Student: A loop tyrosine, set between a proline and a threonine, stands out at this site on the UBC core domain of Drosophila yakuba protein crossbronx.

The target sequence is: QQEYKILAEYKMIESEKLSGIYVIPSYVNSLQWFGVFFGRQGLYMESVFRFTILLPDRFPDDKSLPTIIFQQDVIHPHVCPYTHSLDVSHAFPEWRCGEDHLWQLLKYLQAIFSDPLDSIRGIEVDKLKNSEAAELLITNKEEYMARVQKNIKESKD

The starting nanobody is: QLQLQESGPGLVKPSETLSLTCTVSGGSVSDDKYYHGWIRQPPGKGLEWIGHINFQGNTFYNPSLENRVTISVDTSKNQFSLKLSSVTAADTAVYYCARNDLLSDNPLDSDYRGQGTLVTVSS

How should I read its variants?

Tutor: All effects on binding here are computed, as are the structures, and none is measured in a laboratory. Numbering is sequential along each chain, without an antibody scheme, making that tyrosine target Tyr82. Each trial edits the template, the best nanobody so far. The starting one has no reliable placement on the target, so its contacts are unknown.

Student: What does Asp105Ser in CDR3 do?

Tutor: Computed binding goes down. The variant cannot be placed reliably either, so no contact explains why.

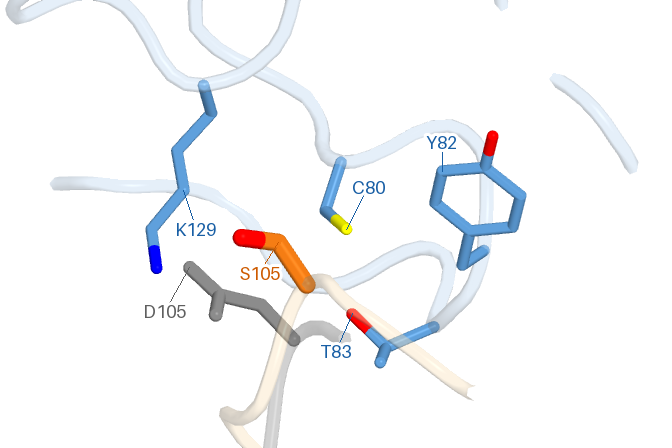
Asp105Ser is shown with the old side chain gray, the new one orange, and target Cys80, Tyr82, Thr83 and Lys129 blue. Each close-up shows one of several predicted models, with close polar atoms joined by dashes; the discussion ignores those that don't recur across predictions.

Student: And Asp105Asn, which removes the charge but keeps the size?

Tutor: It is predicted to be deleterious, with the pose still uncertain.

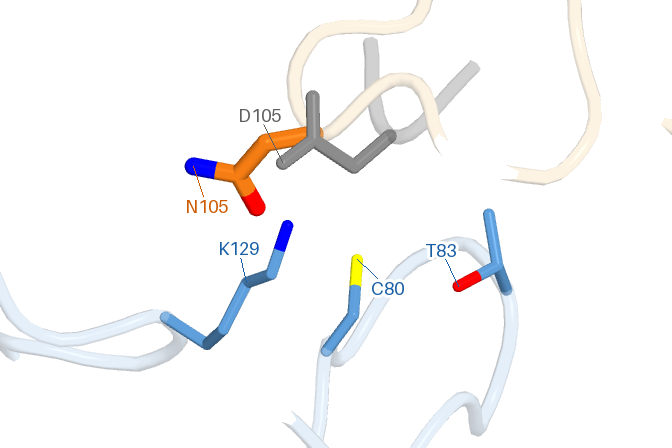
Asp105Asn is shown with target Cys80, Thr83 and Lys129.

Student: What about Phe60Lys in CDR2 with Ser104Pro in CDR3?

Tutor: Predicted affinity falls. There is no dependable pose, and the two effects cannot be separated.

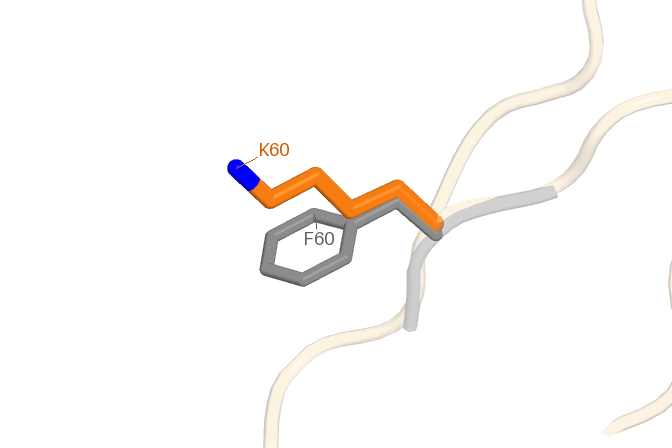
Phe60Lys is shown with the old binder laid onto the new pose and no target residue close enough to draw.

Student: How does Gln56Thr, a shorter polar side chain in CDR2, fare?

Tutor: Computed binding drops, again without trustworthy contacts to interpret.

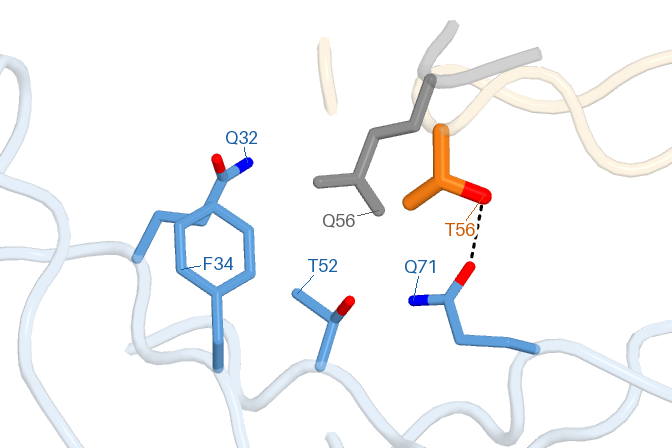
Gln56Thr is shown with target Gln32, Phe34, Thr52 and Gln71.

Student: And Phe60Leu, still hydrophobic but without the ring?

Tutor: That is predicted to be deleterious too. Placement remains unresolved, and the start remains the template.

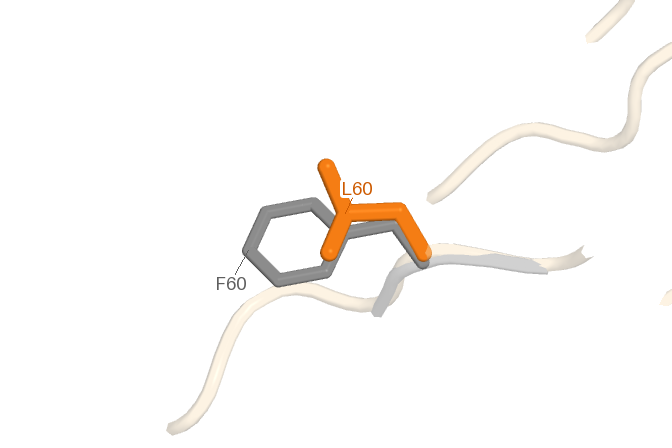
Phe60Leu is shown with the old binder overlaid on the new pose and no target residue within drawing range.

Student: What happens with Gln56Leu and Asn58Phe together in CDR2?

Tutor: Predicted affinity rises greatly, and both edits enter the template. The nanobody now has a defined pose, with Phe58 resting against target Gln72, Asp73 and His84, and Leu56 grazing target Thr52, Ile69 and Gln71. The broad ring may anchor it across two target loops, though this trial isolates neither edit.

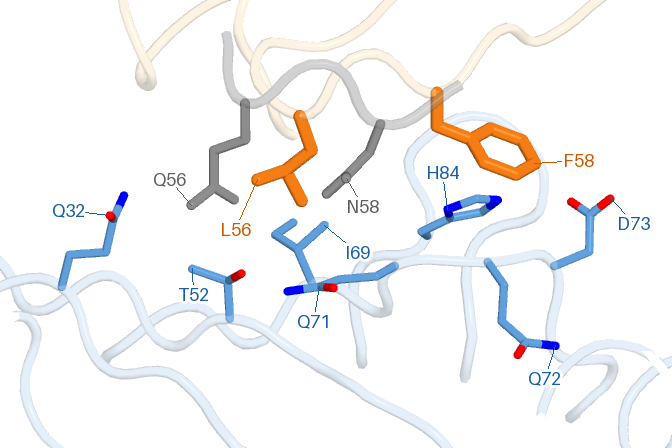
Asn58Phe and Gln56Leu are shown with target Thr52, Ile69, Gln71, Gln72, Asp73 and His84.

Student: Next come Asp32Tyr in CDR1 and Asn54Leu in CDR2. Binder Asp32 lies against target Leu54, while binder Asn54 just brushes target Ile69 and Thr83.

Tutor: Computed binding goes down sharply, and the pose becomes uncertain. More hydrophobic side chains might seem suited to leucine and isoleucine neighbours, but perhaps one or both do not fit.

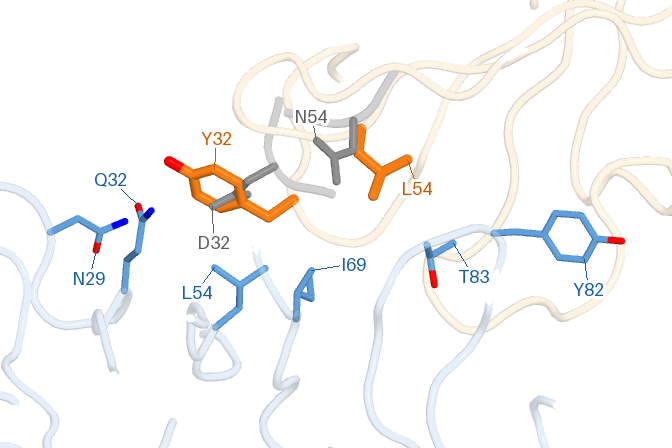
Asp32Tyr and Asn54Leu are shown with target Gln32, Leu54, Ile69 and Thr83.

Student: What does Asp105Ser do on this template, where Asp105 forms a salt bridge with target Lys129?

Tutor: It is predicted to be beneficial and is carried forward. Ser105 makes only light contact with target Cys80, Tyr82 and Lys129. The bridge may not have repaid the cost of stripping water from a carboxylate in this pose. The same edit lowers computed binding in the starting design, so its value depends on context.

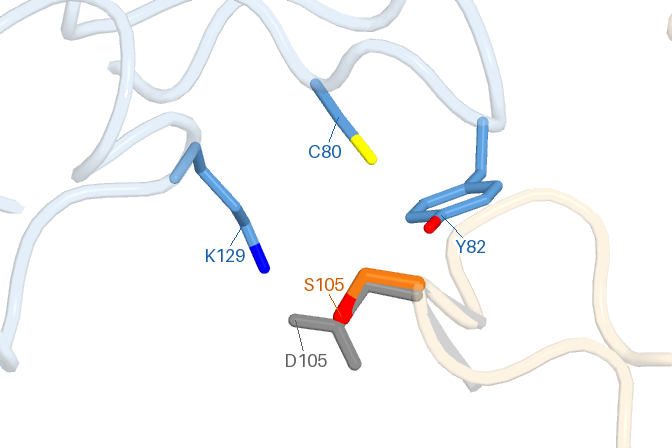
Asp105Ser is shown with target Cys80, Tyr82 and Lys129.

Student: How about Leu56Arg with Pro107Tyr? Leu56 skims target Thr52, Ile69 and Gln71, and Pro107 in CDR3 sits against target Tyr82.

Tutor: Predicted affinity falls steeply, leaving no reliable pose. Either larger side chain could crowd the interface, and losing proline could loosen CDR3, but the cause is unresolved.

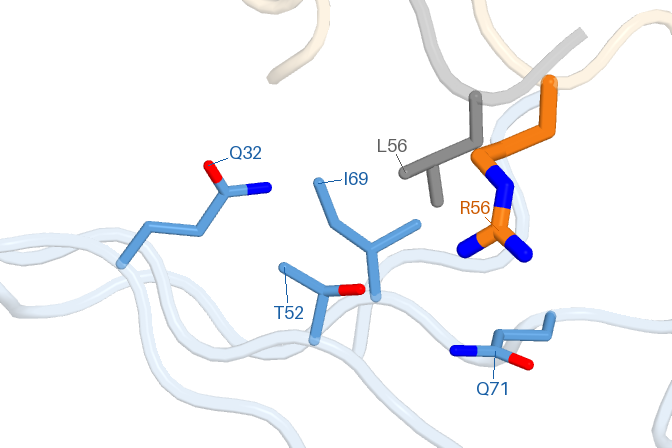
Leu56Arg is shown with target Gln32, Thr52, Ile69 and Gln71.

Student: And Phe58Ile with Phe60Lys? Phe58 covers target Gln72, Asp73 and His84, while Phe60 lies along target Tyr82, Thr83 and His84.

Tutor: The pair is predicted to be deleterious. Ile58 meets target Gln71, while Lys60 forms a salt bridge with target Asp73 and a hydrogen bond to the backbone of target Pro81. Binder Tyr35 and Leu56 gain packing against target Thr83 and Thr52, respectively. These gains apparently cannot replace what the rings provide.

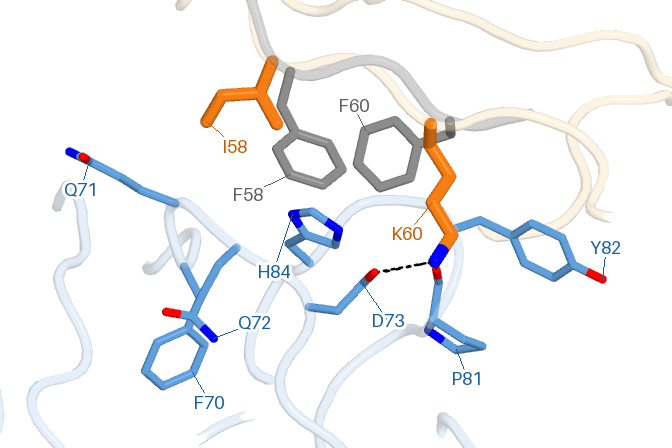
Phe60Lys and Phe58Ile are shown with target Gln71, Gln72, Asp73, Pro81, Tyr82 and His84.

Student: What if Phe60Lys comes alone, replacing only the ring on target Tyr82, Thr83 and His84?

Tutor: Computed binding goes far down. Lys60 again pairs with target Asp73, and binder Tyr35 gains packing against target Thr83, which suggests that covering this loop matters more than pairing charges. The loss is larger than with Ile58 present, so the two edits cannot be read as separate penalties that add up.

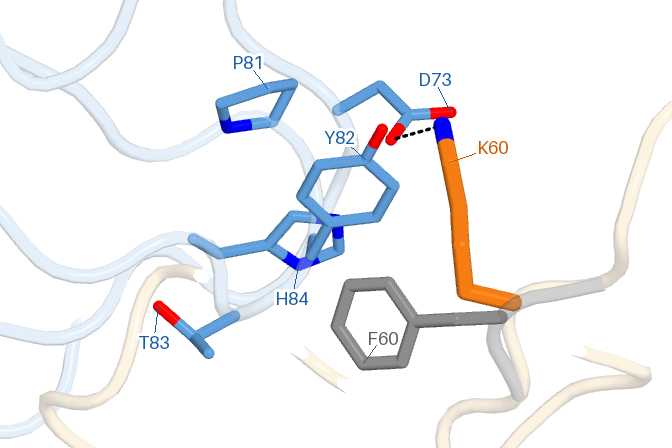
Phe60Lys is shown with target Asp73, Pro81, Tyr82, Thr83 and His84.

Student: What follows from Tyr35Glu in CDR1 with Asn54Ile? In the template, Tyr35 only grazes target Thr83, and Asn54 only grazes target Ile69.

Tutor: They are predicted to be strongly deleterious, and the nanobody loses its defined placement. Such faint contacts do not explain the loss, though either original residue might support the nanobody's own loop shape.

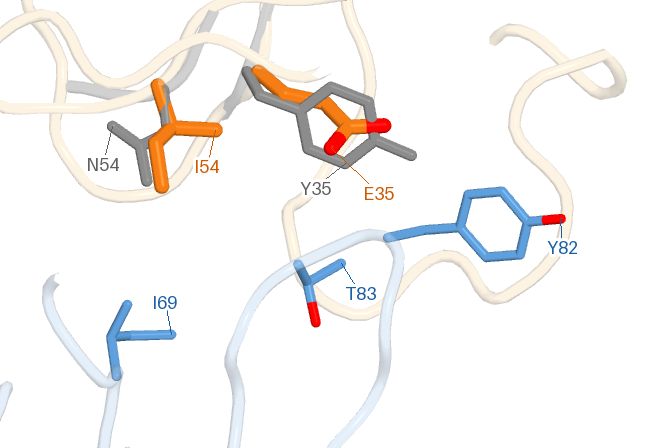
Tyr35Glu and Asn54Ile are laid onto the earlier design's pose, with target Ile69, Tyr82 and Thr83.

Student: Then take Phe60Thr with Pro107Ile. Both old residues touch target Tyr82, and Phe60 also reaches target Thr83 and His84.

Tutor: Predicted affinity falls a long way. Both replacements still pack against target Tyr82, and Thr60 hydrogen bonds to its backbone and to target His84. Binder Leu103 gains contact with target Thr67, but binder Phe58 leaves target Gln72 and His84 for Gln71. The two phenylalanines may work as a unit, although the lost proline could also contribute.

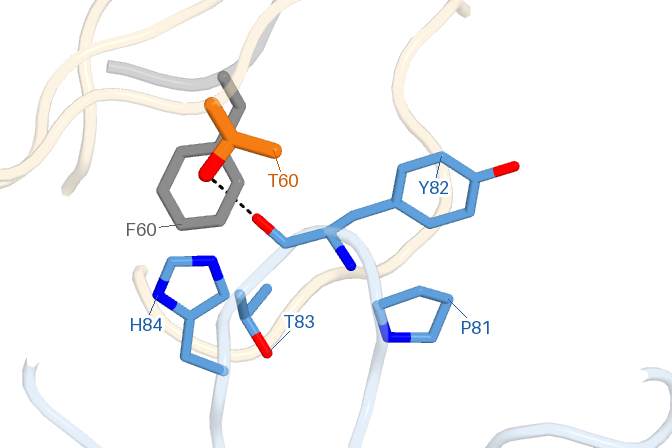
Phe60Thr is shown with target Pro81, Tyr82, Thr83 and His84.

Student: What about Leu56Gln with Ser110Val? Leu56 lightly touches target Thr52, Ile69 and Gln71, while Ser110 in CDR3 has no lasting target contact.

Tutor: Computed binding goes up, and the template takes both edits. Gln56, the starting residue, hydrogen bonds to target Thr52, while Val110 has no consistent target partner. Binder Tyr35 settles against target Thr83, and binder Phe60 extends to target Pro81. An amide plausibly suits the threonine hydroxyl better than leucine does, though Val110 could act indirectly. This also hints that Phe58 drives the earlier gain shared with Leu56.

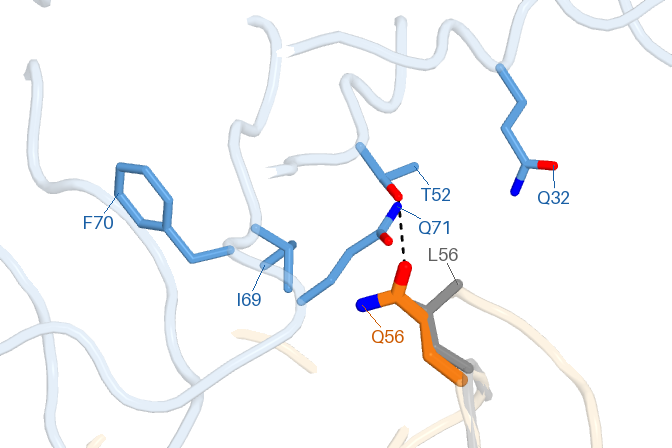
Leu56Gln is shown with target Gln32, Thr52, Ile69, Phe70 and Gln71.

Student: How do His52Gly and Phe55Leu in CDR2 fare? Binder His52 presses against target Tyr82 and hydrogen bonds to its backbone, and binder Phe55 rests on target Leu54.

Tutor: The predicted effect is strongly deleterious, with no dependable pose left. Glycine removes the side chain behind both histidine contacts, and leucine offers less surface than phenylalanine. Either loss could be responsible.

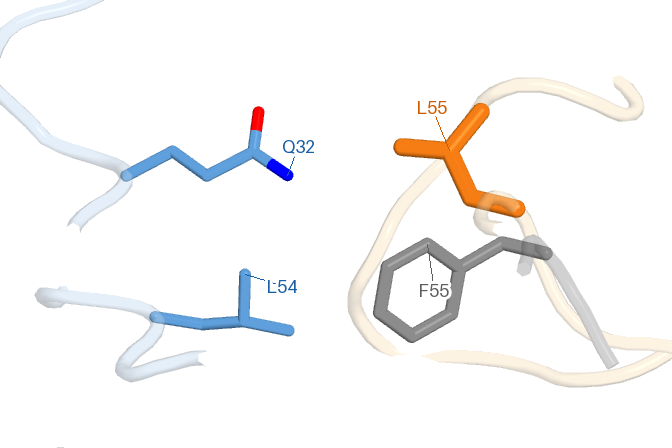
Phe55Leu is shown with target Gln32 and Leu54.

Student: And Phe58Ile with Phe60Lys on the current template? Phe58 contacts target Gln72, Asp73 and His84, and Phe60 now spans target Pro81 through His84.

Tutor: Predicted affinity falls sharply. Ile58 again meets target Gln71, and Lys60 again reaches target Asp73 and the backbone of target Pro81. The drop exceeds this pair's earlier one, perhaps because Phe60 has more packing to lose.

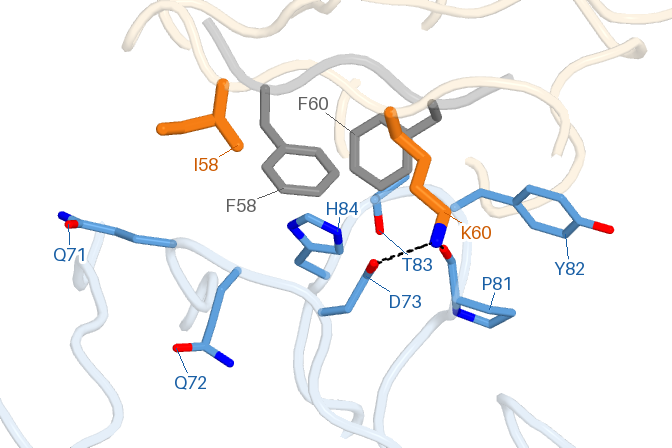
Phe60Lys and Phe58Ile are shown with target Gln71, Gln72, Asp73 and Pro81 through His84.

Student: Which variant ranks highest overall?

Tutor: The template carrying Asn58Phe, Asp105Ser and Ser110Val, with glutamine back at position 56. Its computed binding is far better than the start's, and its interface is predicted with confidence.

Its sequence is: QLQLQESGPGLVKPSETLSLTCTVSGGSVSDDKYYHGWIRQPPGKGLEWIGHINFQGFTFYNPSLENRVTISVDTSKNQFSLKLSSVTAADTAVYYCARNDLLSSNPLDVDYRGQGTLVTVSS

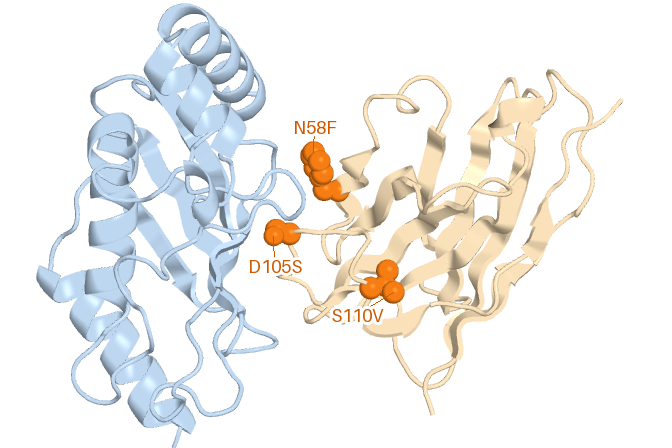
The whole complex shows the target in pale blue, the binder in pale orange, and side chains differing from the start as orange spheres.

Student: So what does this target want from a binder?

Tutor: The predictions favor broad packing around the target loop from Pro81 to His84. Binder Phe60 lies along it, Phe58 links it to target Gln72 and Asp73, and Tyr35 meets target Thr83. Binder His52, Pro107 and framework Trp49 gather around target Tyr82, with the histidine adding a backbone hydrogen bond.

On the strands, binder Asp32 and Phe55 cover target Leu54, and binder Leu102 meets target Ile69. The favored design also has an amide at position 56 for target Thr52, a small neutral serine at 105, and a salt bridge from Lys33 to target Asp57. Binder Lys33, Trp49 and Leu102 are never varied, so their roles rest on modelled contacts alone.

The predictions argue against trading the ring at position 60 for a charged or small polar side chain, even when new polar bonds form. More tentatively, since the edits come in pairs, they disfavor bulky replacements at binder positions 32, 56 and 107, hydrophobic ones at 54, an acid at 35, and smaller side chains at 52 and 55.